# Nanobody design against a bacterial DUF1330 domain-containing protein

The site on this bacterial DUF1330 domain-containing protein posed a mixed chemical problem: a binder had to cover nonpolar side chains on a helical stretch and nearby strands while accommodating the amides and a lysine among them. All structures and outcomes here were computed predictions, and none was tested experimentally.

Target sequence: MRYKSNNLNLKKMDNQEKSTESAQVTKPAYIMVQMKVNSLEELNQRYAQFAIPILMKHGGQMIAGTPAPNVKEGEWDGNWAAVLQFPSMEAAEGWYNSEEYQPYKNLRINELQSEAGRVVIIPGM

Starting nanobody: QLQLVETGGGLVKPGGSLRLSCVVSGFTSSNAINAWVRQAPGKELEWVSSISTISGTTYYEDSVKGRFTISTDNAKNTLYLQMSSLKPEDTAVYYCARIDLDDGWRWYWGQGTQVTVSS

Backbone model:
């Protein structure tokens, strides 16, 4: 491994969201995103530059993303897929429900994507 | 291949100033977010500031607002972070990052430059 992986760097850092960390091992969490955005340009201009800093503040990173998902099974006509990683379920929930994210969540849902998007949180093993 | 190289770090006393530079070389999309991200000893990565290459819109983490200024010089392909009123808690490795908005928001990272604020 010759590069600083965003994931590797985050795993080596203390997570700011770990203020309640105990002696127990904290397992990561993942958010899977599948959506059809109305305009990639508008997503980039109106959402990305504001939402990404908030994501990182909560310890999140995007470990995969593409405007051209390669659908292998099922009928889905979306044009955006991503996987986000967080240091814990608490961090992922904290991000999604944070007051600072809500305006951008609402912008995304109400103006930037079709009603058929999926955003799910999956506990890591 | 896109490369990001940070310079300008060093040792400075509290209240002092530093200017970090990040030279971007190689081919990249013009539609990007340039950012400064820091990691203090024993801490997680902390997003410090960003600027859009298209709109010029800036964003600052609350703890640095009014003290740090992000800017670019497109003729030199260089991103700057002007840091003023430095505090010991600003001690960290500062990374330059670029997010290619035309390539799935792919992140590119520099190697980092050390900033140490100490008496």
């Amino acid at each position: 491994m010759r590069y600083k992986s965003n994931n590797l760097n985050l795993k080596k850092m203390d997570n700011q969201e770990k203020s309640t960390e105990s002696a127990q091992v904290t397992k990561p969490a993942y958010i899977m995103v599948q959506m059809k955005v109305n305009s990639l340009e508008e997503l980039n201009q109106r959402y990305a530059q504001f939402a990404i800093p908030i994501l990182m503040k909560h310890g999140g990173q995007m470990i995969a993303g593409t405007p051209a998902p390669n659908v292998k099974e099922g009928e889905w006509d979306g044009n955006w897929a991503a996987v986000l990683q967080f240091p814990s379920m608490e961090a992922a929930e904290g991000w999604y429900n944070s007051e600072e994210y809500q305006p951008y969540k609402n912008l995304r849902i109400n103006e930037l994507q079709s009603e058929a998007g999926r955003v799910v949180i999956i506990p890591g093993m | 291949q896109l490369q990001l190289v940070e310079t300008g770090g060093g040792l400075v006393k509290p209240g002092g100033s530093l200017r970090l530079s990040c030279v971007v070389s190689g081919f990249t999309s013009s539609n990007a977010i340039n950012a400064w991200v820091r990691q203090a000893p024993g801490k997680e990565l902390e997003w410090v500031s960003s600027i859009s290459t298209i709109s010029g819109t800036t964003y600052y983490e609350d703890s640095v607002k009014g003290r740090f200024t992000i800017s670019t010089d497109n003729a030199k392909n260089t991103l700057y972070l002007q840091m003023s009123s430095l505090k010991p808690e600003d001690t960290a490795v500062y990374y330059c990052a670029r997010i290619d908005l035309d390539d799935g928001w792919r992140w590119y990272w520099g190697q980092g430059t050390q900033v140490t604020v100490s008496s």

Numbering ran sequentially along each chain, not by an antibody scheme. At the start, binder Trp105 in CDR3 lay among target Leu43, Tyr47, Ala48, Ile52, Met62 and Trp80. CDR2 covered target Gln45, Phe50 and Pro53, while framework side chains gathered around target Met56.

1. Editing binder Leu101 to Tyr and Gly104 to Leu, both in CDR3, gave a variant that ranked far worse than the start. Leu101 had rested against target Asn44 and hydrogen-bonded to it through the backbone, while Gly104 had grazed the patch around target Gly65 and Trp80. The variant could not be placed reliably, so its contacts offered no explanation and neither edit could be singled out.

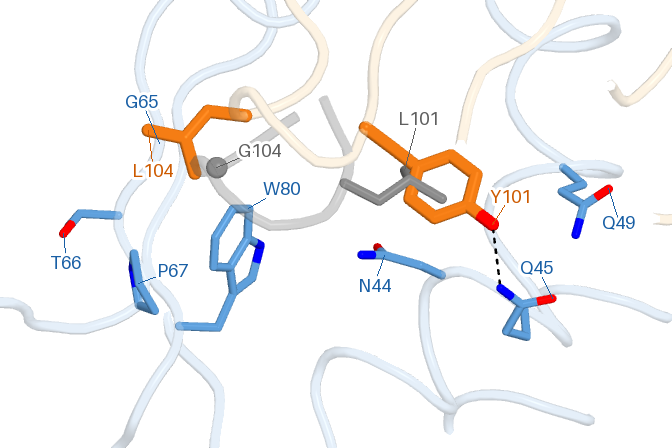
Leu101 to Tyr and Gly104 to Leu, with old side chains in gray, new ones in orange, and target residues including Asn44, Gly65 and Trp80 in blue. Dashes in these pictures mark polar contacts in a single prediction; the text counts only contacts that most of the models share.

2. With binder Ser50 to Trp and Tyr59 to Glu in CDR2, the ranking stayed about level. In a shifted pose, Trp50 leaned on target Pro53, which the serine had only brushed. Position 59 traded Pro53 for a salt bridge with target Lys57, but also lay near the like charge of target Glu100. Gains and costs may have cancelled, and the start remained the running best.

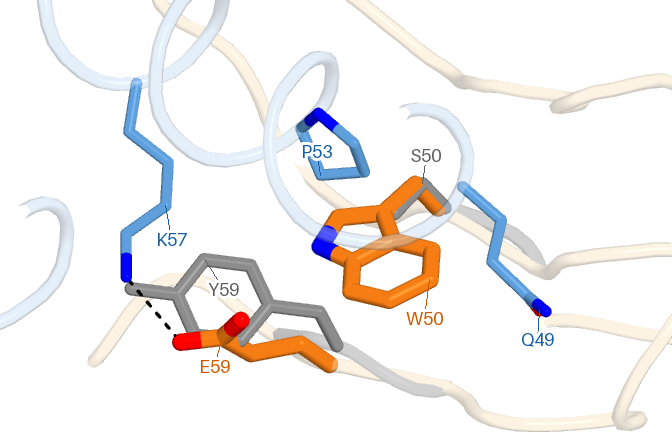
Ser50 to Trp and Tyr59 to Glu near target Gln49, Pro53 and Lys57, with the old binder laid onto the new pose.

3. Binder Tyr59 to Phe ranked better and became the running best. The tyrosine had touched target Pro53, whereas the phenylalanine reached target Phe50 too. The pose moved, and binder Ile33 gained target Ile52. Removing the hydroxyl probably let the ring settle more closely against this nonpolar patch.

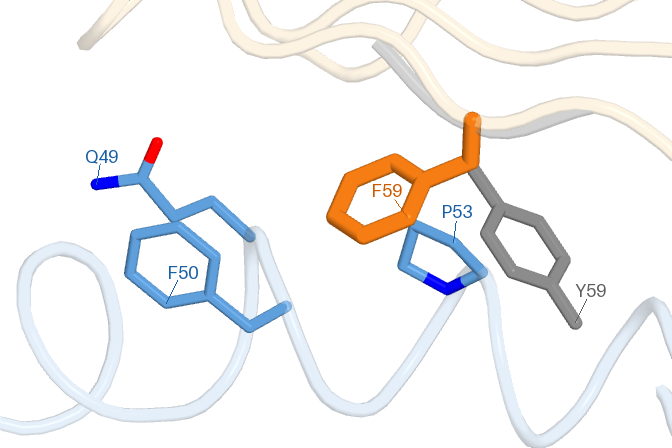
Tyr59 to Phe beside target Gln49, Phe50 and Pro53, with the old binder laid onto the new pose.

4. Binder Phe59 to Pro with Leu101 to Tyr made the modelled interaction much weaker, and both edits were dropped. Proline lost target Phe50 and scarcely reached Pro53, while binder Ser52 stopped packing against target Gln49. Tyr101 still touched target Asn44 and added Ala48, but exchanged the hydrogen bond to Asn44 for one to the Gln49 backbone. Losing the ring at 59 was a plausible cost, though Tyr101 may have contributed.

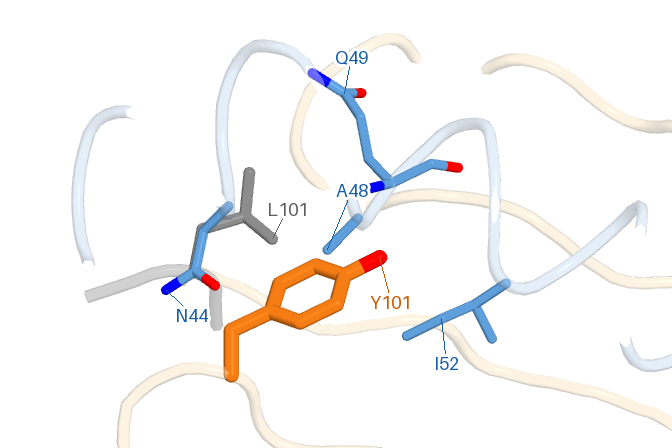
Leu101 to Tyr among target Asn44, Ala48, Gln49 and Ile52.

5. The variant with binder Ser50 to Phe ranked far below the running best. The ring engaged target Pro53 and Met56, where serine had only skimmed Pro53. However, the pose shifted, binder Ala35 and Ile99 left target Met56, and binder Trp107 left target Gln61. The ring apparently disrupted more than it supplied, although bulk alone was an incomplete explanation, since tryptophan had been tolerated here alongside Glu59.

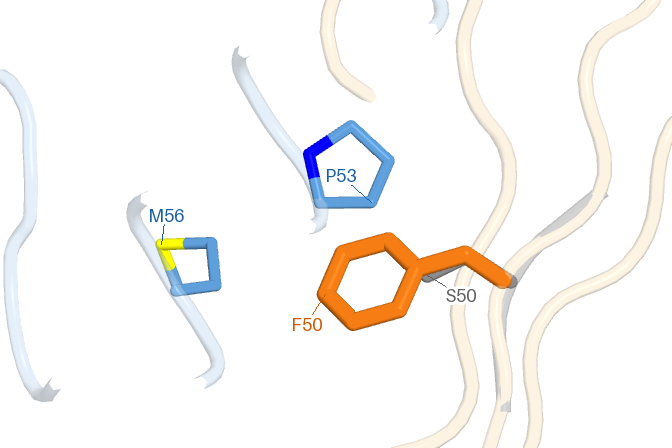
Ser50 to Phe against target Pro53 and Met56, with the old binder laid onto the new pose.

6. Binder Ala35 to Ser in CDR1 and Ser52 to Lys in CDR2 were together expected to hurt badly, and were not kept. Ala35 had touched target Met56, and Ser52 had hydrogen-bonded to target Gln49. No dependable pose emerged. Either a hydroxyl beside the methionine or a long, charged replacement for the small hydrogen-bonding serine could have been responsible.

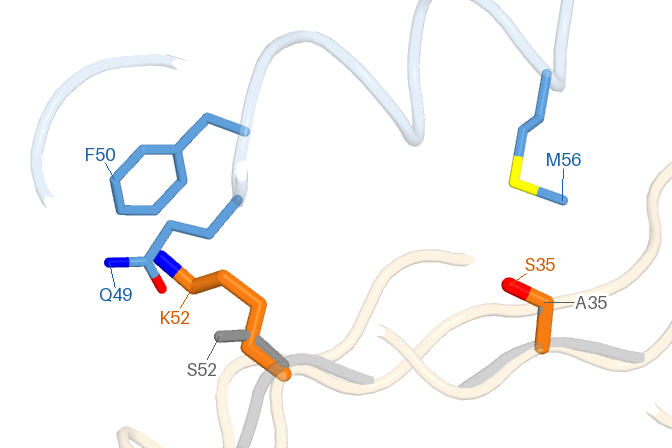
Ala35 to Ser and Ser52 to Lys near target Gln49, Phe50 and Met56, with the variant laid onto the earlier pose.

7. Binder Ile33 to Val in CDR1 with Trp107 to Phe in CDR3 ranked higher, and both edits were carried forward. Valine kept target Gln49 and Ile52 and added Pro53. Phenylalanine kept target Met56 and Gln61 and added Met62. The smaller nonpolar side chains seemed to fit the surface more closely, but their contributions could not be separated.

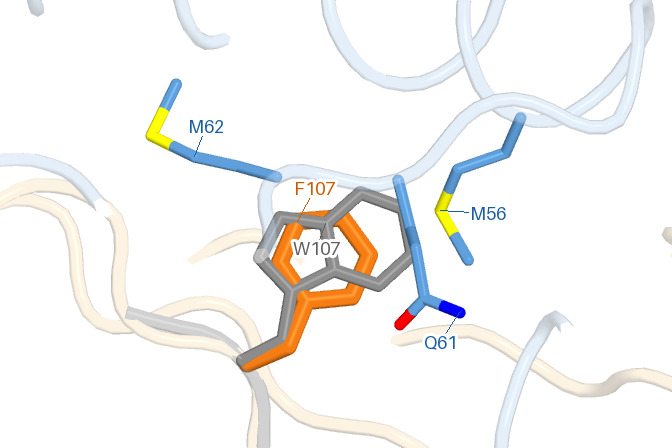
Trp107 to Phe beside target Met56, Gln61 and Met62, with the old binder laid onto the new pose.

8. After binder Ile99 to Val and Gly104 to Met in CDR3, the modelled interaction got stronger, giving a new running best. Valine retained target Ile52 but gave up Met56. Methionine spread over target Gly65, Thr66, Pro67 and Trp80, a surface that glycine had hardly reached. The hydrogen bond to target Asn44 passed from the binder's Leu101 backbone to its Asp102, and binder Trp105 exchanged target Leu43 for Leu55. Covering that surface with a flexible side chain was a likely benefit, though neither edit was tested alone.

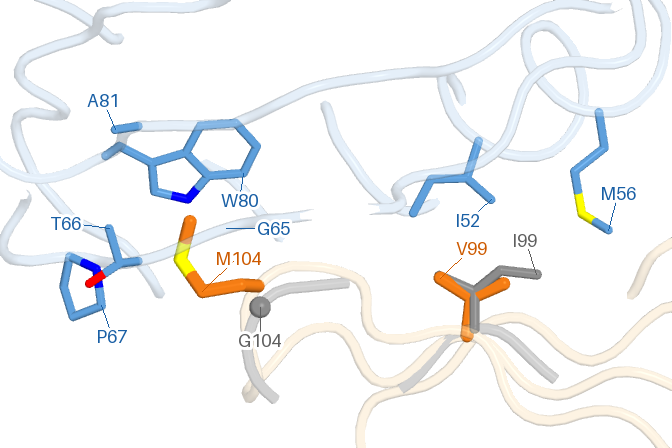
Ile99 to Val and Gly104 to Met with target Ile52, Met56, Gly65, Thr66, Pro67 and Trp80.

9. Binder Trp105 to Ile ranked far lower, so tryptophan stayed. Its indole had nestled among target Tyr47, Ala48, Ile52, Leu55, Met62 and Trp80, while isoleucine merely grazed Met62 and Gly65. The pose changed, and binder Met104 lost target Gly65 and Thr66. The broad ring probably both filled this hydrophobic area and positioned the surrounding loop.

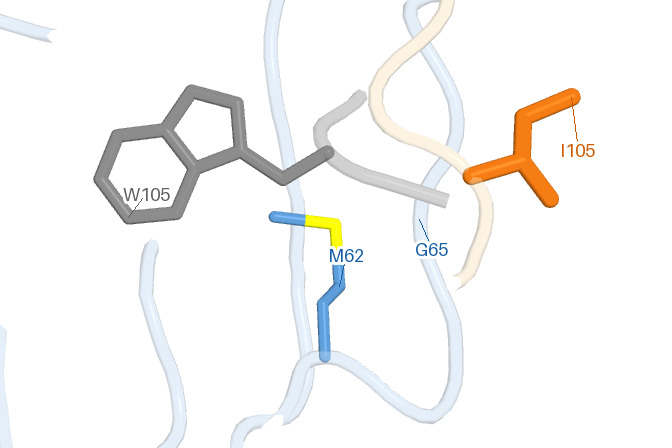
Trp105 to Ile near target Met62 and Gly65, with the old binder laid onto the new pose.

10. The edit of binder Val99 to Arg was expected to hurt greatly and was discarded. Valine had sat against target Ile52, and the arginine variant had no trustworthy placement. A long, charged side chain was presumably hard to accommodate in these nonpolar surroundings.

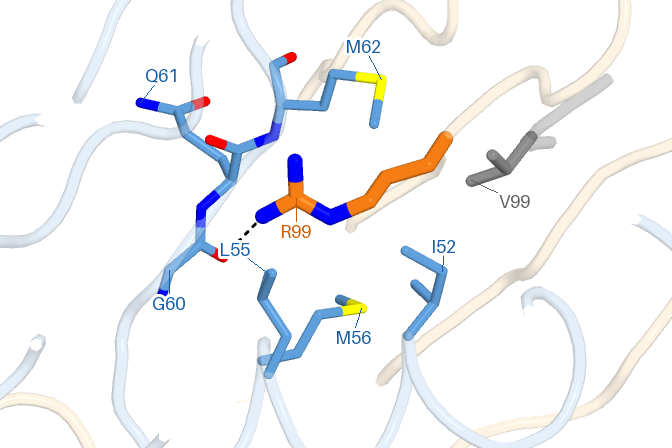
Val99 to Arg among target residues including Ile52, Leu55, Met56 and Met62.

11. Pairing binder Ser50 to Asp with Ala97 to Asp in CDR3 produced a variant that ranked far worse than the running best. Ser50 by now rested on target Pro53, and Ala97 lay at the fringe of target Met56. The new pose was too uncertain to interpret. Stripping water from carboxylates near nonpolar residues may have been costly at either position.

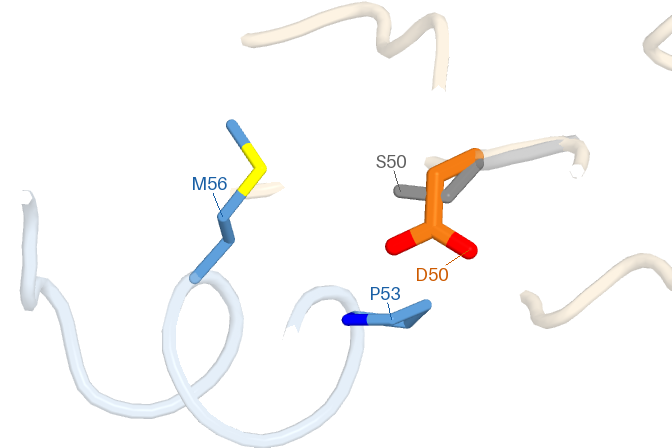
Ser50 to Asp near target Pro53 and Met56, with the variant laid onto the earlier pose.

12. With binder Phe59 to Val and Val99 to Ala, the modelled interaction got weaker, and neither edit was retained. In the shifted pose, alanine still touched target Ile52, but Val59 lost target Phe50 and only brushed Pro53. This suggested that the missing ring mattered, without excluding a cost at position 99.

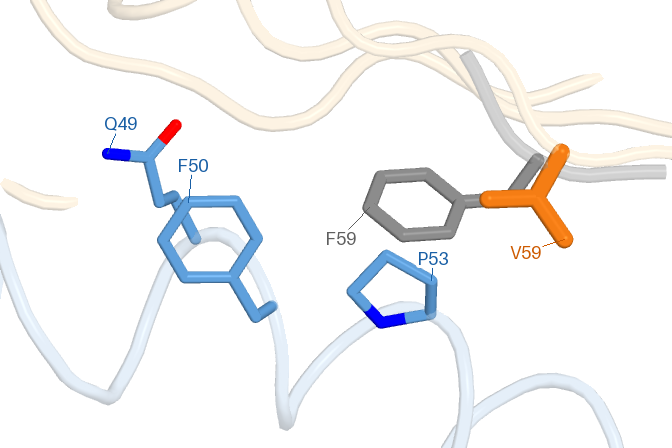
Phe59 to Val beside target Gln49, Phe50 and Pro53.

13. Binder Ser50 to Gln ranked far lower, leaving the running best unchanged. Serine had fitted against target Pro53, whereas glutamine yielded no credible pose. A longer polar side chain may have lacked partners there, but no contacts were available to confirm this.

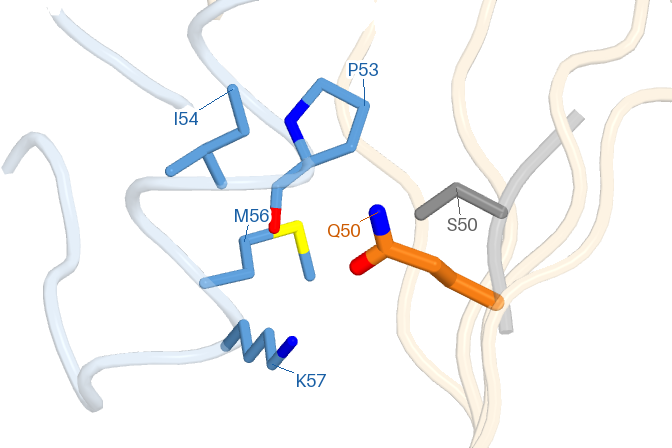
Ser50 to Gln with target Pro53, Ile54, Met56 and Lys57.

14. Binder Val33 to Ile and Met104 to Gly, both returns to starting residues, ranked worse and were set aside. Isoleucine kept target Gln49 but lost Ile52 and Pro53, and glycine left the surface around target Gly65 and Trp80 largely uncovered. Lost packing at either position could have explained the result, in keeping with variants 7 and 8.

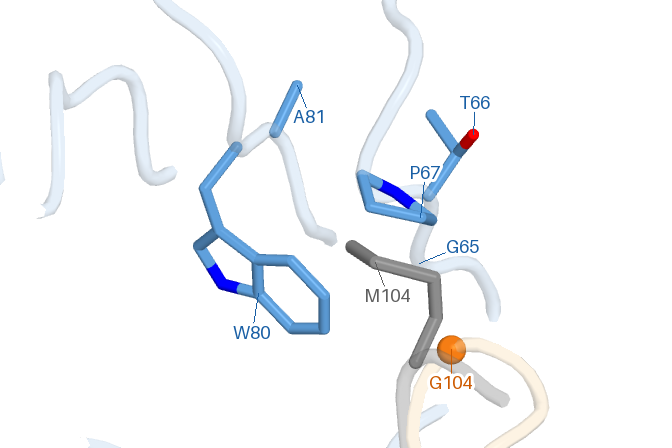
Met104 to Gly beside target Gly65, Thr66, Pro67, Trp80 and Ala81.

15. Binder Ile54 to Asn in CDR2 was expected to hurt, so isoleucine remained. It had lain against target Asn44 and Gln49, while asparagine only skimmed Gln45 and Gln49. Nearby hydrogen bonds rearranged, with binder Ser52 switching to the backbone of target Gln49 and binder Asp102 losing target Asn44. Even beside target amides, nonpolar packing seemed more useful here than another amide.

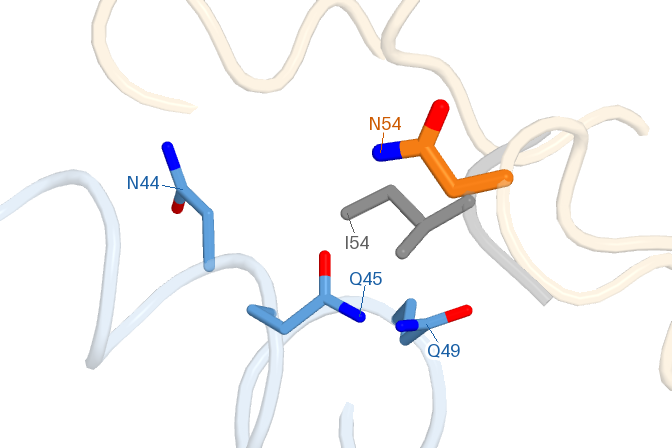
Ile54 to Asn near target Asn44, Gln45 and Gln49.

The overall best was variant 8, carrying binder Ile33 to Val, Tyr59 to Phe, Ile99 to Val, Gly104 to Met and Trp107 to Phe. It ranked far better than the start, and its interface was predicted with confidence.

Final nanobody: QLQLVETGGGLVKPGGSLRLSCVVSGFTSSNAVNAWVRQAPGKELEWVSSISTISGTTFYEDSVKGRFTISTDNAKNTLYLQMSSLKPEDTAVYYCARVDLDDMWRFYWGQGTQVTVSS

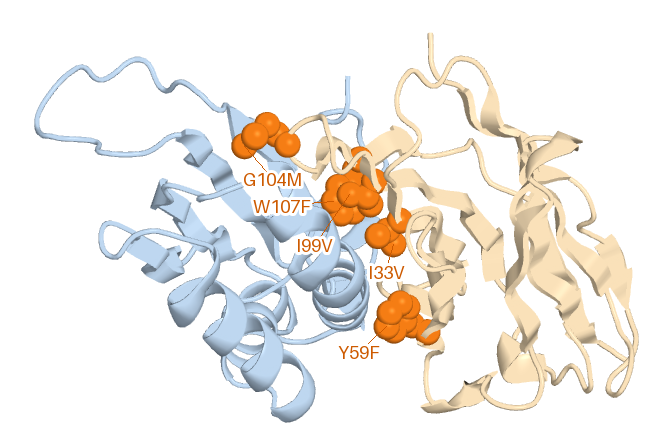
The whole final complex, with the target in pale blue, the binder in pale orange and side chains that differ from the start as orange spheres.

The predictions favored a largely nonpolar binding face. Single edits gave the clearest support to binder Trp105 among target Tyr47, Ile52, Met62 and Trp80, to binder Phe59 over target Phe50 and Pro53, and to binder Ile54 against target Asn44 and Gln49. Paired edits favored compact valines at binder positions 33 and 99 near target Ile52, methionine at 104 across target Gly65 to Pro67, and phenylalanine at 107 beside target Met56. In the favored design, binder Ser52 and Ser55 hydrogen-bonded to target Gln49, and binder Asp102 to target Asn44.

No replacement improved on serine at binder position 50. The predictions disfavored removing the rings at binder positions 59 and 105, and went against variants that placed charged or more polar side chains near target Ile52, Pro53 and Met56. Tyrosine at binder position 101 also warranted caution, although it was only tested alongside other edits.